# Shaping a minibinder against a plant Rpn7 domain

The surface covered by this binder was mostly helical and hydrophobic, with aromatic and aliphatic side chains bordered by a few polar and charged ones. It belonged to a 26S proteasome regulatory subunit Rpn7 N-terminal domain-containing protein from Fagales. Nothing was tested at the bench; every structure and every effect on binding came from computation.

The target sequence: MIADAELNLYFIQIGDKEEAMEQLKVTESKTVAVGQKMDLVFHTLQLGFFYMDFDLISKSIDKAKSLFEEGGDWERKNRLKVYEGLYCMSTRNFKKAASLFLDSISTFTTYELFPYDTFIFYTVLTSIITLDRVSLKQKIFRVFELLVRVSI

The starting binder, 63 residues long: MRRRDRSRRARLLAEVRARMRRYFRRKGRNGPFHFFVIRVILFNPDGLTPETLERILDFLRAI

The binder presented three helices to the target. Each candidate was made by substituting residues in the best binder so far, the incumbent, and was then compared with it.

## p.Val40Ser, p.Phe59Trp and p.Ile63Asn

After p.Val40Ser, p.Phe59Trp and p.Ile63Asn, predicted affinity was far lower, and the candidate could not be placed reliably. Binder Val40, in helix 2, had touched target Ser90 and Arg92, while Phe59 in helix 3 and the terminal Ile63 shared target Phe121 and Leu147. Two polar replacements and a bulkier ring may have spoiled that packing.

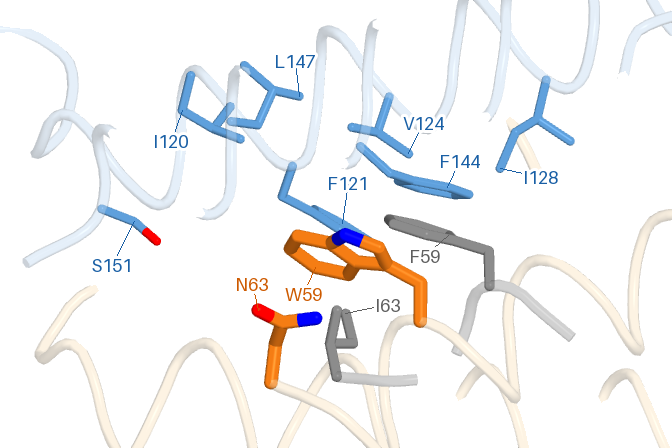
Binder p.Phe59Trp and p.Ile63Asn near target Phe121, Phe144 and Leu147, with old side chains gray, new ones orange and target residues blue. The close-ups each come from a single predicted structure, whose polar contacts are dashed; the discussion ignores those that don't recur across predictions.

## p.Met20Gln, p.Tyr23Ser and p.Phe43Trp

The p.Met20Gln, p.Tyr23Ser and p.Phe43Trp substitutions sharply reduced predicted affinity, leaving no dependable pose. In binder helix 1, Met20 had covered target Leu125 and Tyr23 target Phe121; loop residue Phe43 only grazed target Arg92. Glutamine and serine were probably poor partners for those greasy side chains.

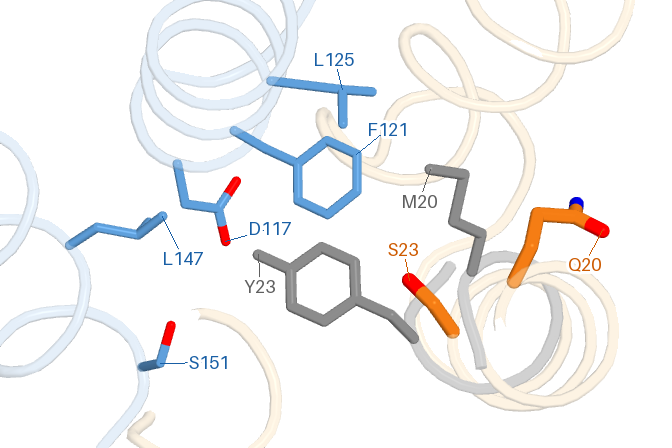
Binder p.Tyr23Ser and p.Met20Gln, overlaid on the earlier pose near target Phe121 and Leu125.

## p.His34Lys and p.Phe36Tyr

For p.His34Lys and p.Phe36Tyr, both in helix 2, the computed verdict was unfavorable. Binder Lys34 still hydrogen-bonded to target Tyr122, now through backbone. Binder Tyr36 kept target Met52 but traded Phe54 for Phe49 and Ser90. The pose shifted, and binder Arg29 lost its salt bridge to target Asp117, so the cost may have been spread across the interface.

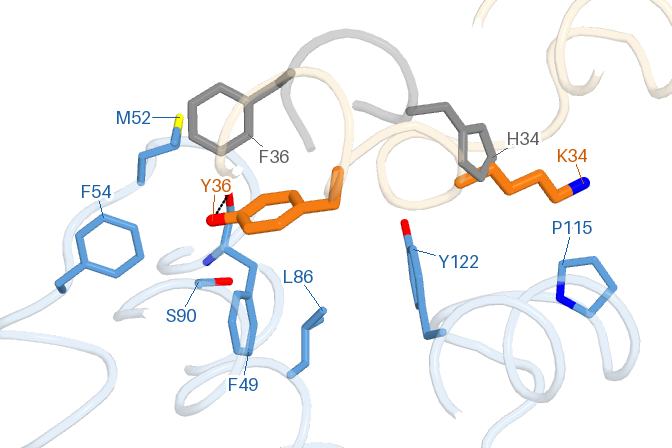
Binder p.Phe36Tyr and p.His34Lys near target Met52, Phe54 and Tyr122, with the old binder overlaid on the new pose.

## p.Phe24Glu and p.Phe43Tyr

With p.Phe24Glu and p.Phe43Tyr in place, the modelled binder engaged the target less well than the incumbent. Binder Phe24, in helix 1, had rested against target Thr118, Phe121 and Tyr122, whereas neither new residue held a contact. A carboxylate likely suited this aromatic patch poorly.

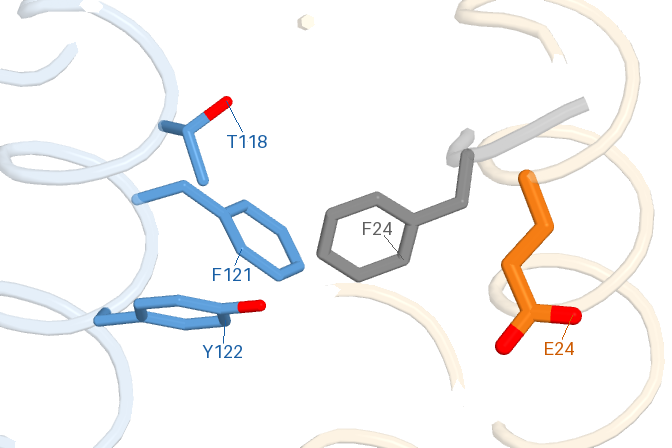
Binder p.Phe24Glu beside target Thr118, Phe121 and Tyr122.

## p.Arg29Lys, p.Phe59Leu and p.Ile63Met

With p.Arg29Lys, p.Phe59Leu and p.Ile63Met, predicted binding weakened. The binder's loop lysine dropped arginine's contacts with target Pro115, Asp117 and Thr118. Binder Leu59 no longer reached target Ile128, Phe144 or Leu147, and Met63 kept only target Phe121. Thinner hydrophobic coverage was a plausible cause.

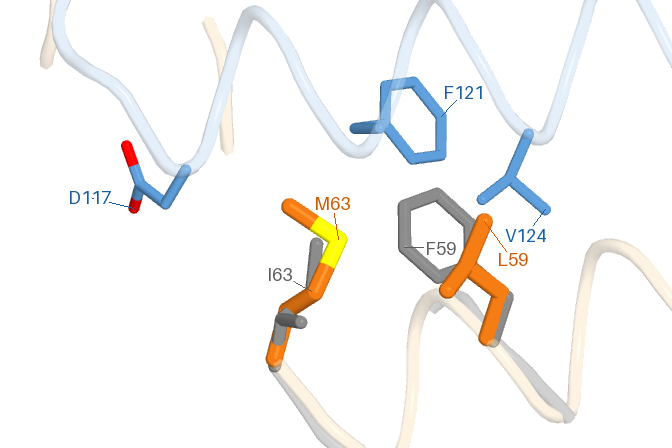
Binder p.Phe59Leu and p.Ile63Met near target Phe121 and Val124, with the old binder overlaid on the new pose.

## p.Lys27Glu and p.Ile56Lys

Computed against the incumbent, p.Lys27Glu with p.Ile56Lys was strongly negative for binding, with no trustworthy pose. Binder Lys27, in helix 1, had formed a salt bridge with target Asp117, and Ile56, in helix 3, had leaned on target Leu125. Acid facing acid, or charge against leucine, could each have been responsible.

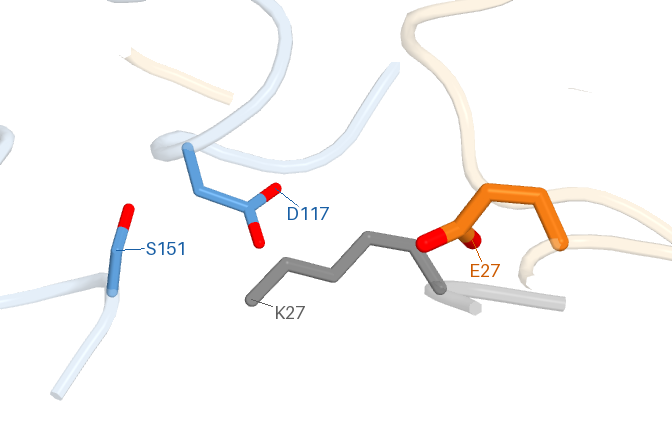
Binder p.Lys27Glu, overlaid on the earlier pose near target Asp117.

## p.Val40His and p.Phe59Gln

After p.Val40His and p.Phe59Gln, expected affinity was much lower. Binder His40 hydrogen-bonded to target Arg92 and the backbone of Ser90, but binder Gln59 gave up target Phe121, Val124 and Leu147. The polar bonds apparently could not make up for the lost packing.

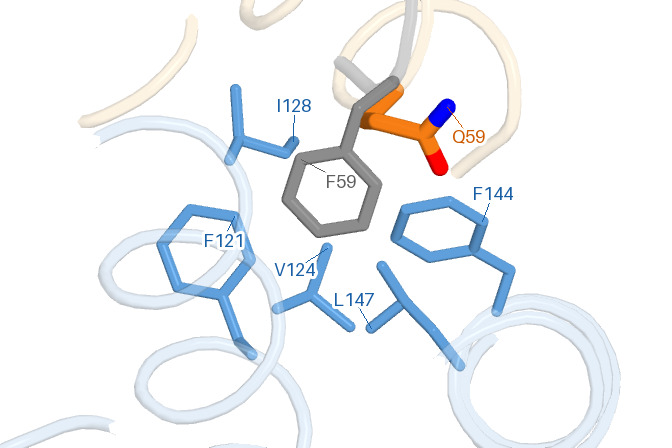
Binder p.Phe59Gln among target Phe121, Val124, Ile128, Phe144 and Leu147.

## p.Phe36His and p.Ile56Leu

The p.Phe36His and p.Ile56Leu substitutions enhanced predicted affinity, and this candidate became the incumbent. Binder His36 kept target Met52 and Phe54 while adding a hydrogen bond to the backbone of target Ser90. Binder Leu56 extended from target Leu125 to Ile128 and Ile129. Both added contacts without surrendering their old ones, and either could have driven the gain.

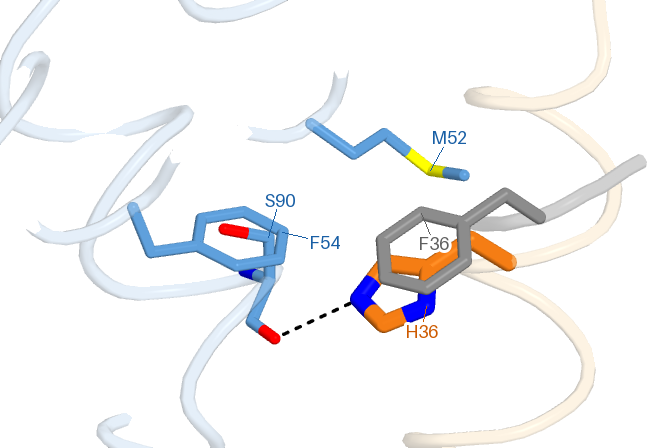
Binder p.Phe36His beside target Met52, Phe54 and Ser90.

## p.Tyr23Lys, p.His36Val and p.Val40Leu

For p.Tyr23Lys, p.His36Val and p.Val40Leu, the computed verdict was very unfavorable, and no convincing pose emerged. Valine could not supply binder His36's side-chain hydrogen bond, and lysine replaced a ring that had met target Phe121. Leucine may also have crowded the site at target Ser90, Arg92 and Phe94.

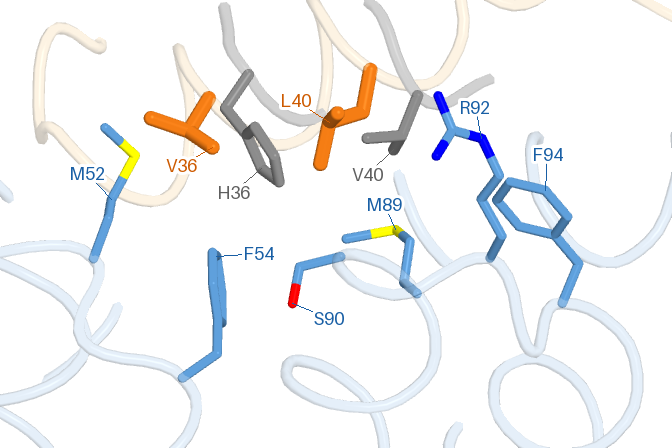
Binder p.Val40Leu and p.His36Val, overlaid on the earlier pose near target Phe54, Ser90 and Arg92.

## p.Phe24Leu, p.Val37Leu and p.Phe59Tyr

With p.Phe24Leu, p.Val37Leu and p.Phe59Tyr in place, the modelled binder engaged the target better, and all three were carried forward. Binder Leu37, in helix 2, added target Ser90 to Met89 and Tyr122. Binder Leu24 kept target Phe121 but released Tyr122, and Tyr59 retained the old ring's partners except target Leu147. Binder Met20 also reached target Phe121, suggesting a better overall fit that no single substitution could claim.

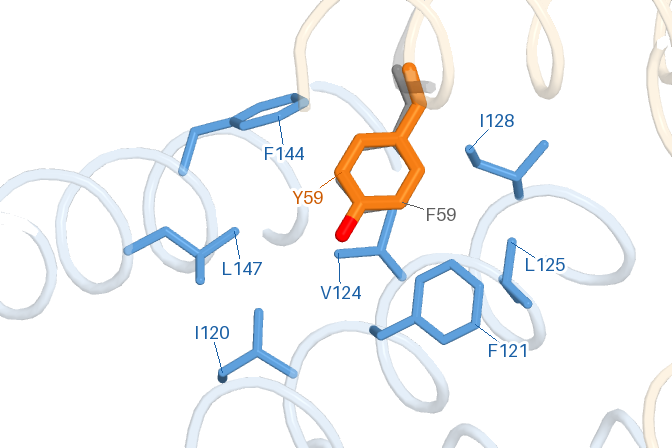
Binder p.Phe59Tyr among target Phe121, Val124, Leu125, Ile128 and Phe144.

## p.Arg19Ala and p.Val40Ala

With p.Arg19Ala and p.Val40Ala, predicted binding weakened greatly. Binder position 19, in helix 1, had no lasting target contact either way. Binder Ala40 kept only target Phe94, and the following loop let go of target Arg92. That edge may have loosened, although an indirect role for binder Arg19 remained possible.

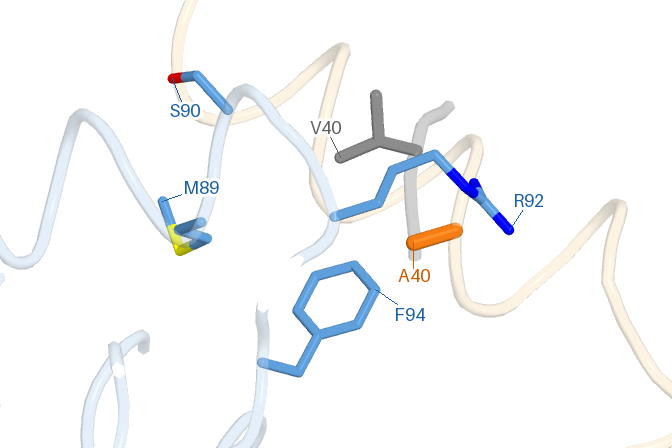
Binder p.Val40Ala near target Ser90, Arg92 and Phe94.

## p.Arg21Val, p.Arg29Gln and p.Leu60Val

Computed against the incumbent, the combination of p.Arg21Val, p.Arg29Gln and p.Leu60Val was roughly flat for binding and was not adopted. Binder position 21, in helix 1, stayed off the target; Gln29 kept target Thr118 but lost Pro115; and Val60, in helix 3, fell short of target Phe121. New helix 3 contacts with target Ile128 and Leu136 perhaps compensated.

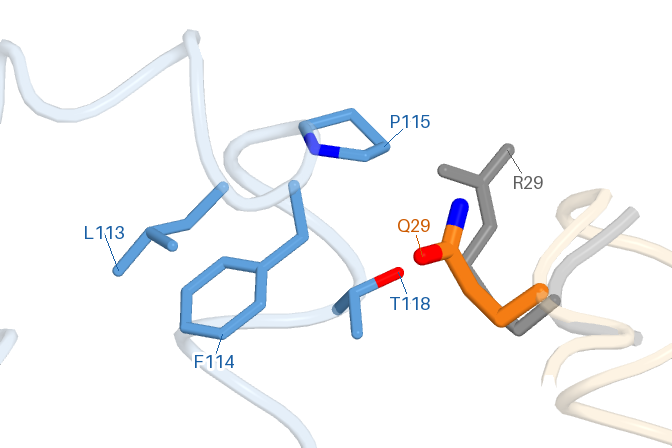
Binder p.Arg29Gln near target Pro115 and Thr118.

## p.Arg29Gln and p.Phe33Leu

After p.Arg29Gln and p.Phe33Leu, predicted affinity was about the same, so the incumbent stayed. Binder Gln29 preserved contact with target Pro115 and Thr118. In binder helix 2, Leu33 held target Phe49 but lost Met52, Phe54, Leu86 and Ser90. The contacts did not explain why this cost so little.

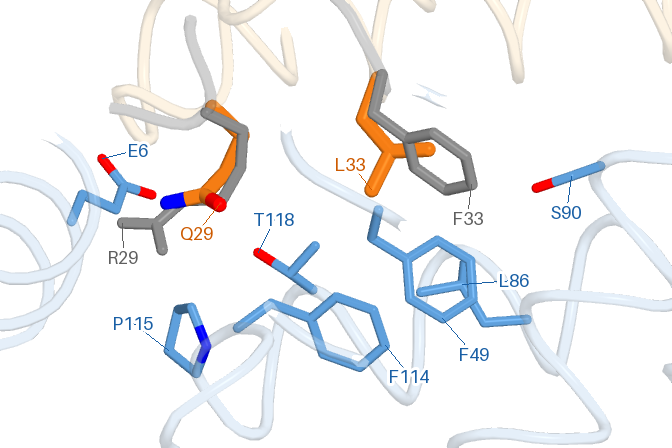
Binder p.Phe33Leu and p.Arg29Gln near target Phe49, Leu86, Pro115 and Thr118.

## p.Arg29Gln and p.Val40Ala

The p.Arg29Gln and p.Val40Ala substitutions were nearly neutral for predicted affinity and were not kept. Binder Gln29 touched target Thr118, while Ala40 lost valine's packing but retained the backbone hydrogen bond to target Arg92. Alanine was therefore tolerable here. In the earlier Ala40 candidate that bond had vanished, which may account for the difference, though the accompanying substitution differed too.

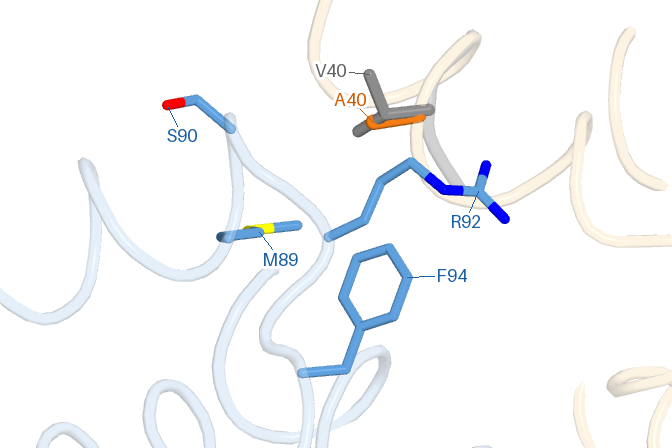
Binder p.Val40Ala beside target Met89, Ser90, Arg92 and Phe94.

## p.Leu24Ala, p.Phe33His and p.Arg55Ile

For p.Leu24Ala, p.Phe33His and p.Arg55Ile, the computed verdict was strongly unfavorable. In binder helix 3, Ile55 removed a positive charge near target Arg133 and touched target Ile128. Binder His33 hydrogen-bonded to target Ser90 but lost Met52 and Phe54. Binder Ala24 and Met20 both left target Phe121. Since leucine at 33 had shed those same partners harmlessly, a loosened helix 1 or histidine's polarity seemed likelier causes.

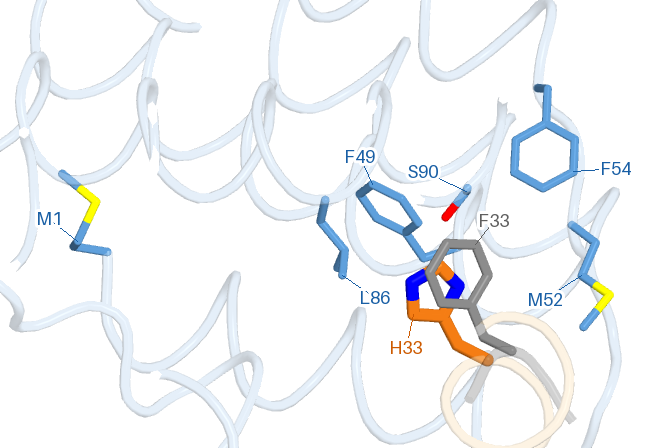
Binder p.Phe33His near target Phe49, Leu86 and Ser90.

## p.Leu56Ile, p.Tyr59Leu and p.Ile63Gln

With p.Leu56Ile, p.Tyr59Leu and p.Ile63Gln in place, the modelled binder engaged the target far less well. Binder Ile56 withdrew from target Ile128 and Ile129, and Leu59 from target Phe144, while Gln63 still touched target Phe121. Shape apparently mattered as well as hydrophobicity along helix 3.

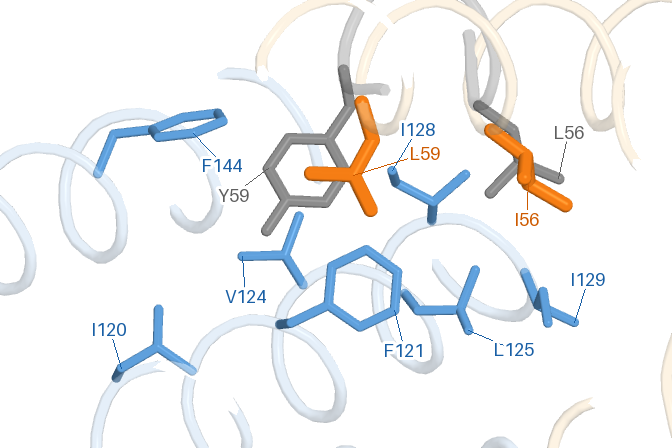
Binder p.Tyr59Leu and p.Leu56Ile near target Leu125, Ile128, Ile129 and Phe144.

## p.His34Leu and p.Tyr59Gln

With p.His34Leu and p.Tyr59Gln, predicted binding weakened drastically, and the pose became uncertain. Leucine lacked binder His34's side-chain capacity to hydrogen-bond with target Tyr122, and glutamine again put an amide where a ring had covered hydrophobic residues. Either loss might have sufficed.

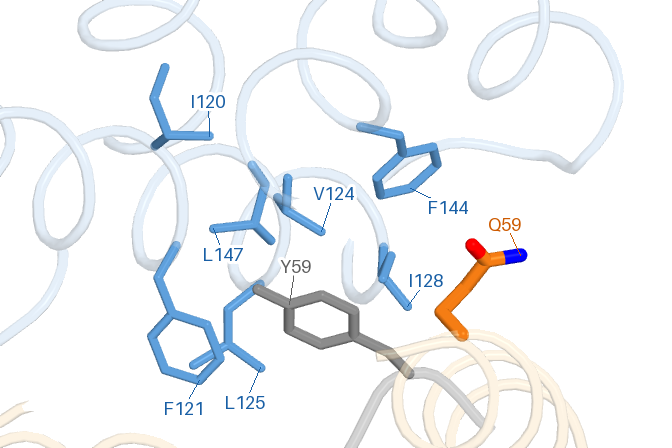
Binder p.Tyr59Gln among target Phe121, Val124, Leu125, Ile128 and Phe144.

## The resulting design and the target's preferences

The best design combined p.Phe24Leu, p.Phe36His, p.Val37Leu, p.Ile56Leu and p.Phe59Tyr. It had a confidently modelled interface and was predicted to bind far better than the starting binder.

Its sequence: MRRRDRSRRARLLAEVRARMRRYLRRKGRNGPFHFHLIRVILFNPDGLTPETLERLLDYLRAI

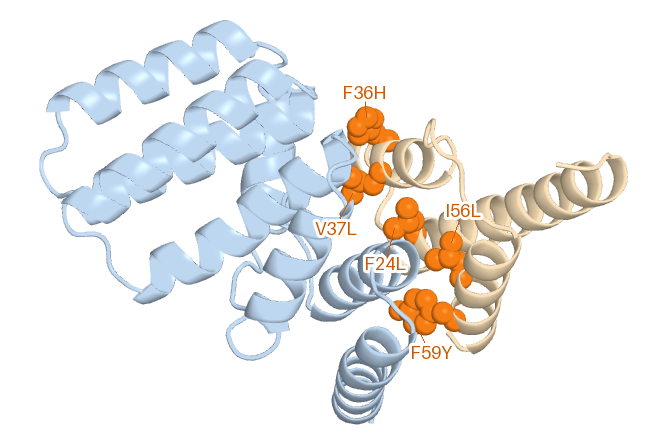
The final complex, with the target pale blue, the binder pale orange and side chains that differ from the start as orange spheres.

Substitutions always came in groups, so these preferences were inferences. The predictions favored broad nonpolar coverage of target Phe121, Val124, Leu125, Ile128, Ile129 and Phe144. On the binder, that meant tyrosine or phenylalanine at 59, leucine at 56, and substantial hydrophobic side chains at 20, 23, 24 and 41.

Along binder helix 2, they favored histidine at 34 for target Tyr122, histidine at 36 for the target Ser90 backbone, and leucine at 37. Position 40 suited a compact residue, preferably valine, with its backbone bonded to target Arg92. Binder Lys27 complemented target Asp117, while position 29 tolerated glutamine and position 33 leucine.

The patterns to avoid, by these predictions, were charge at binder 24 or 56, an acid at 27, bulk at 40, and leucine, glutamine or tryptophan at 59. New hydrogen bonds looked most useful when the surrounding hydrophobic packing survived.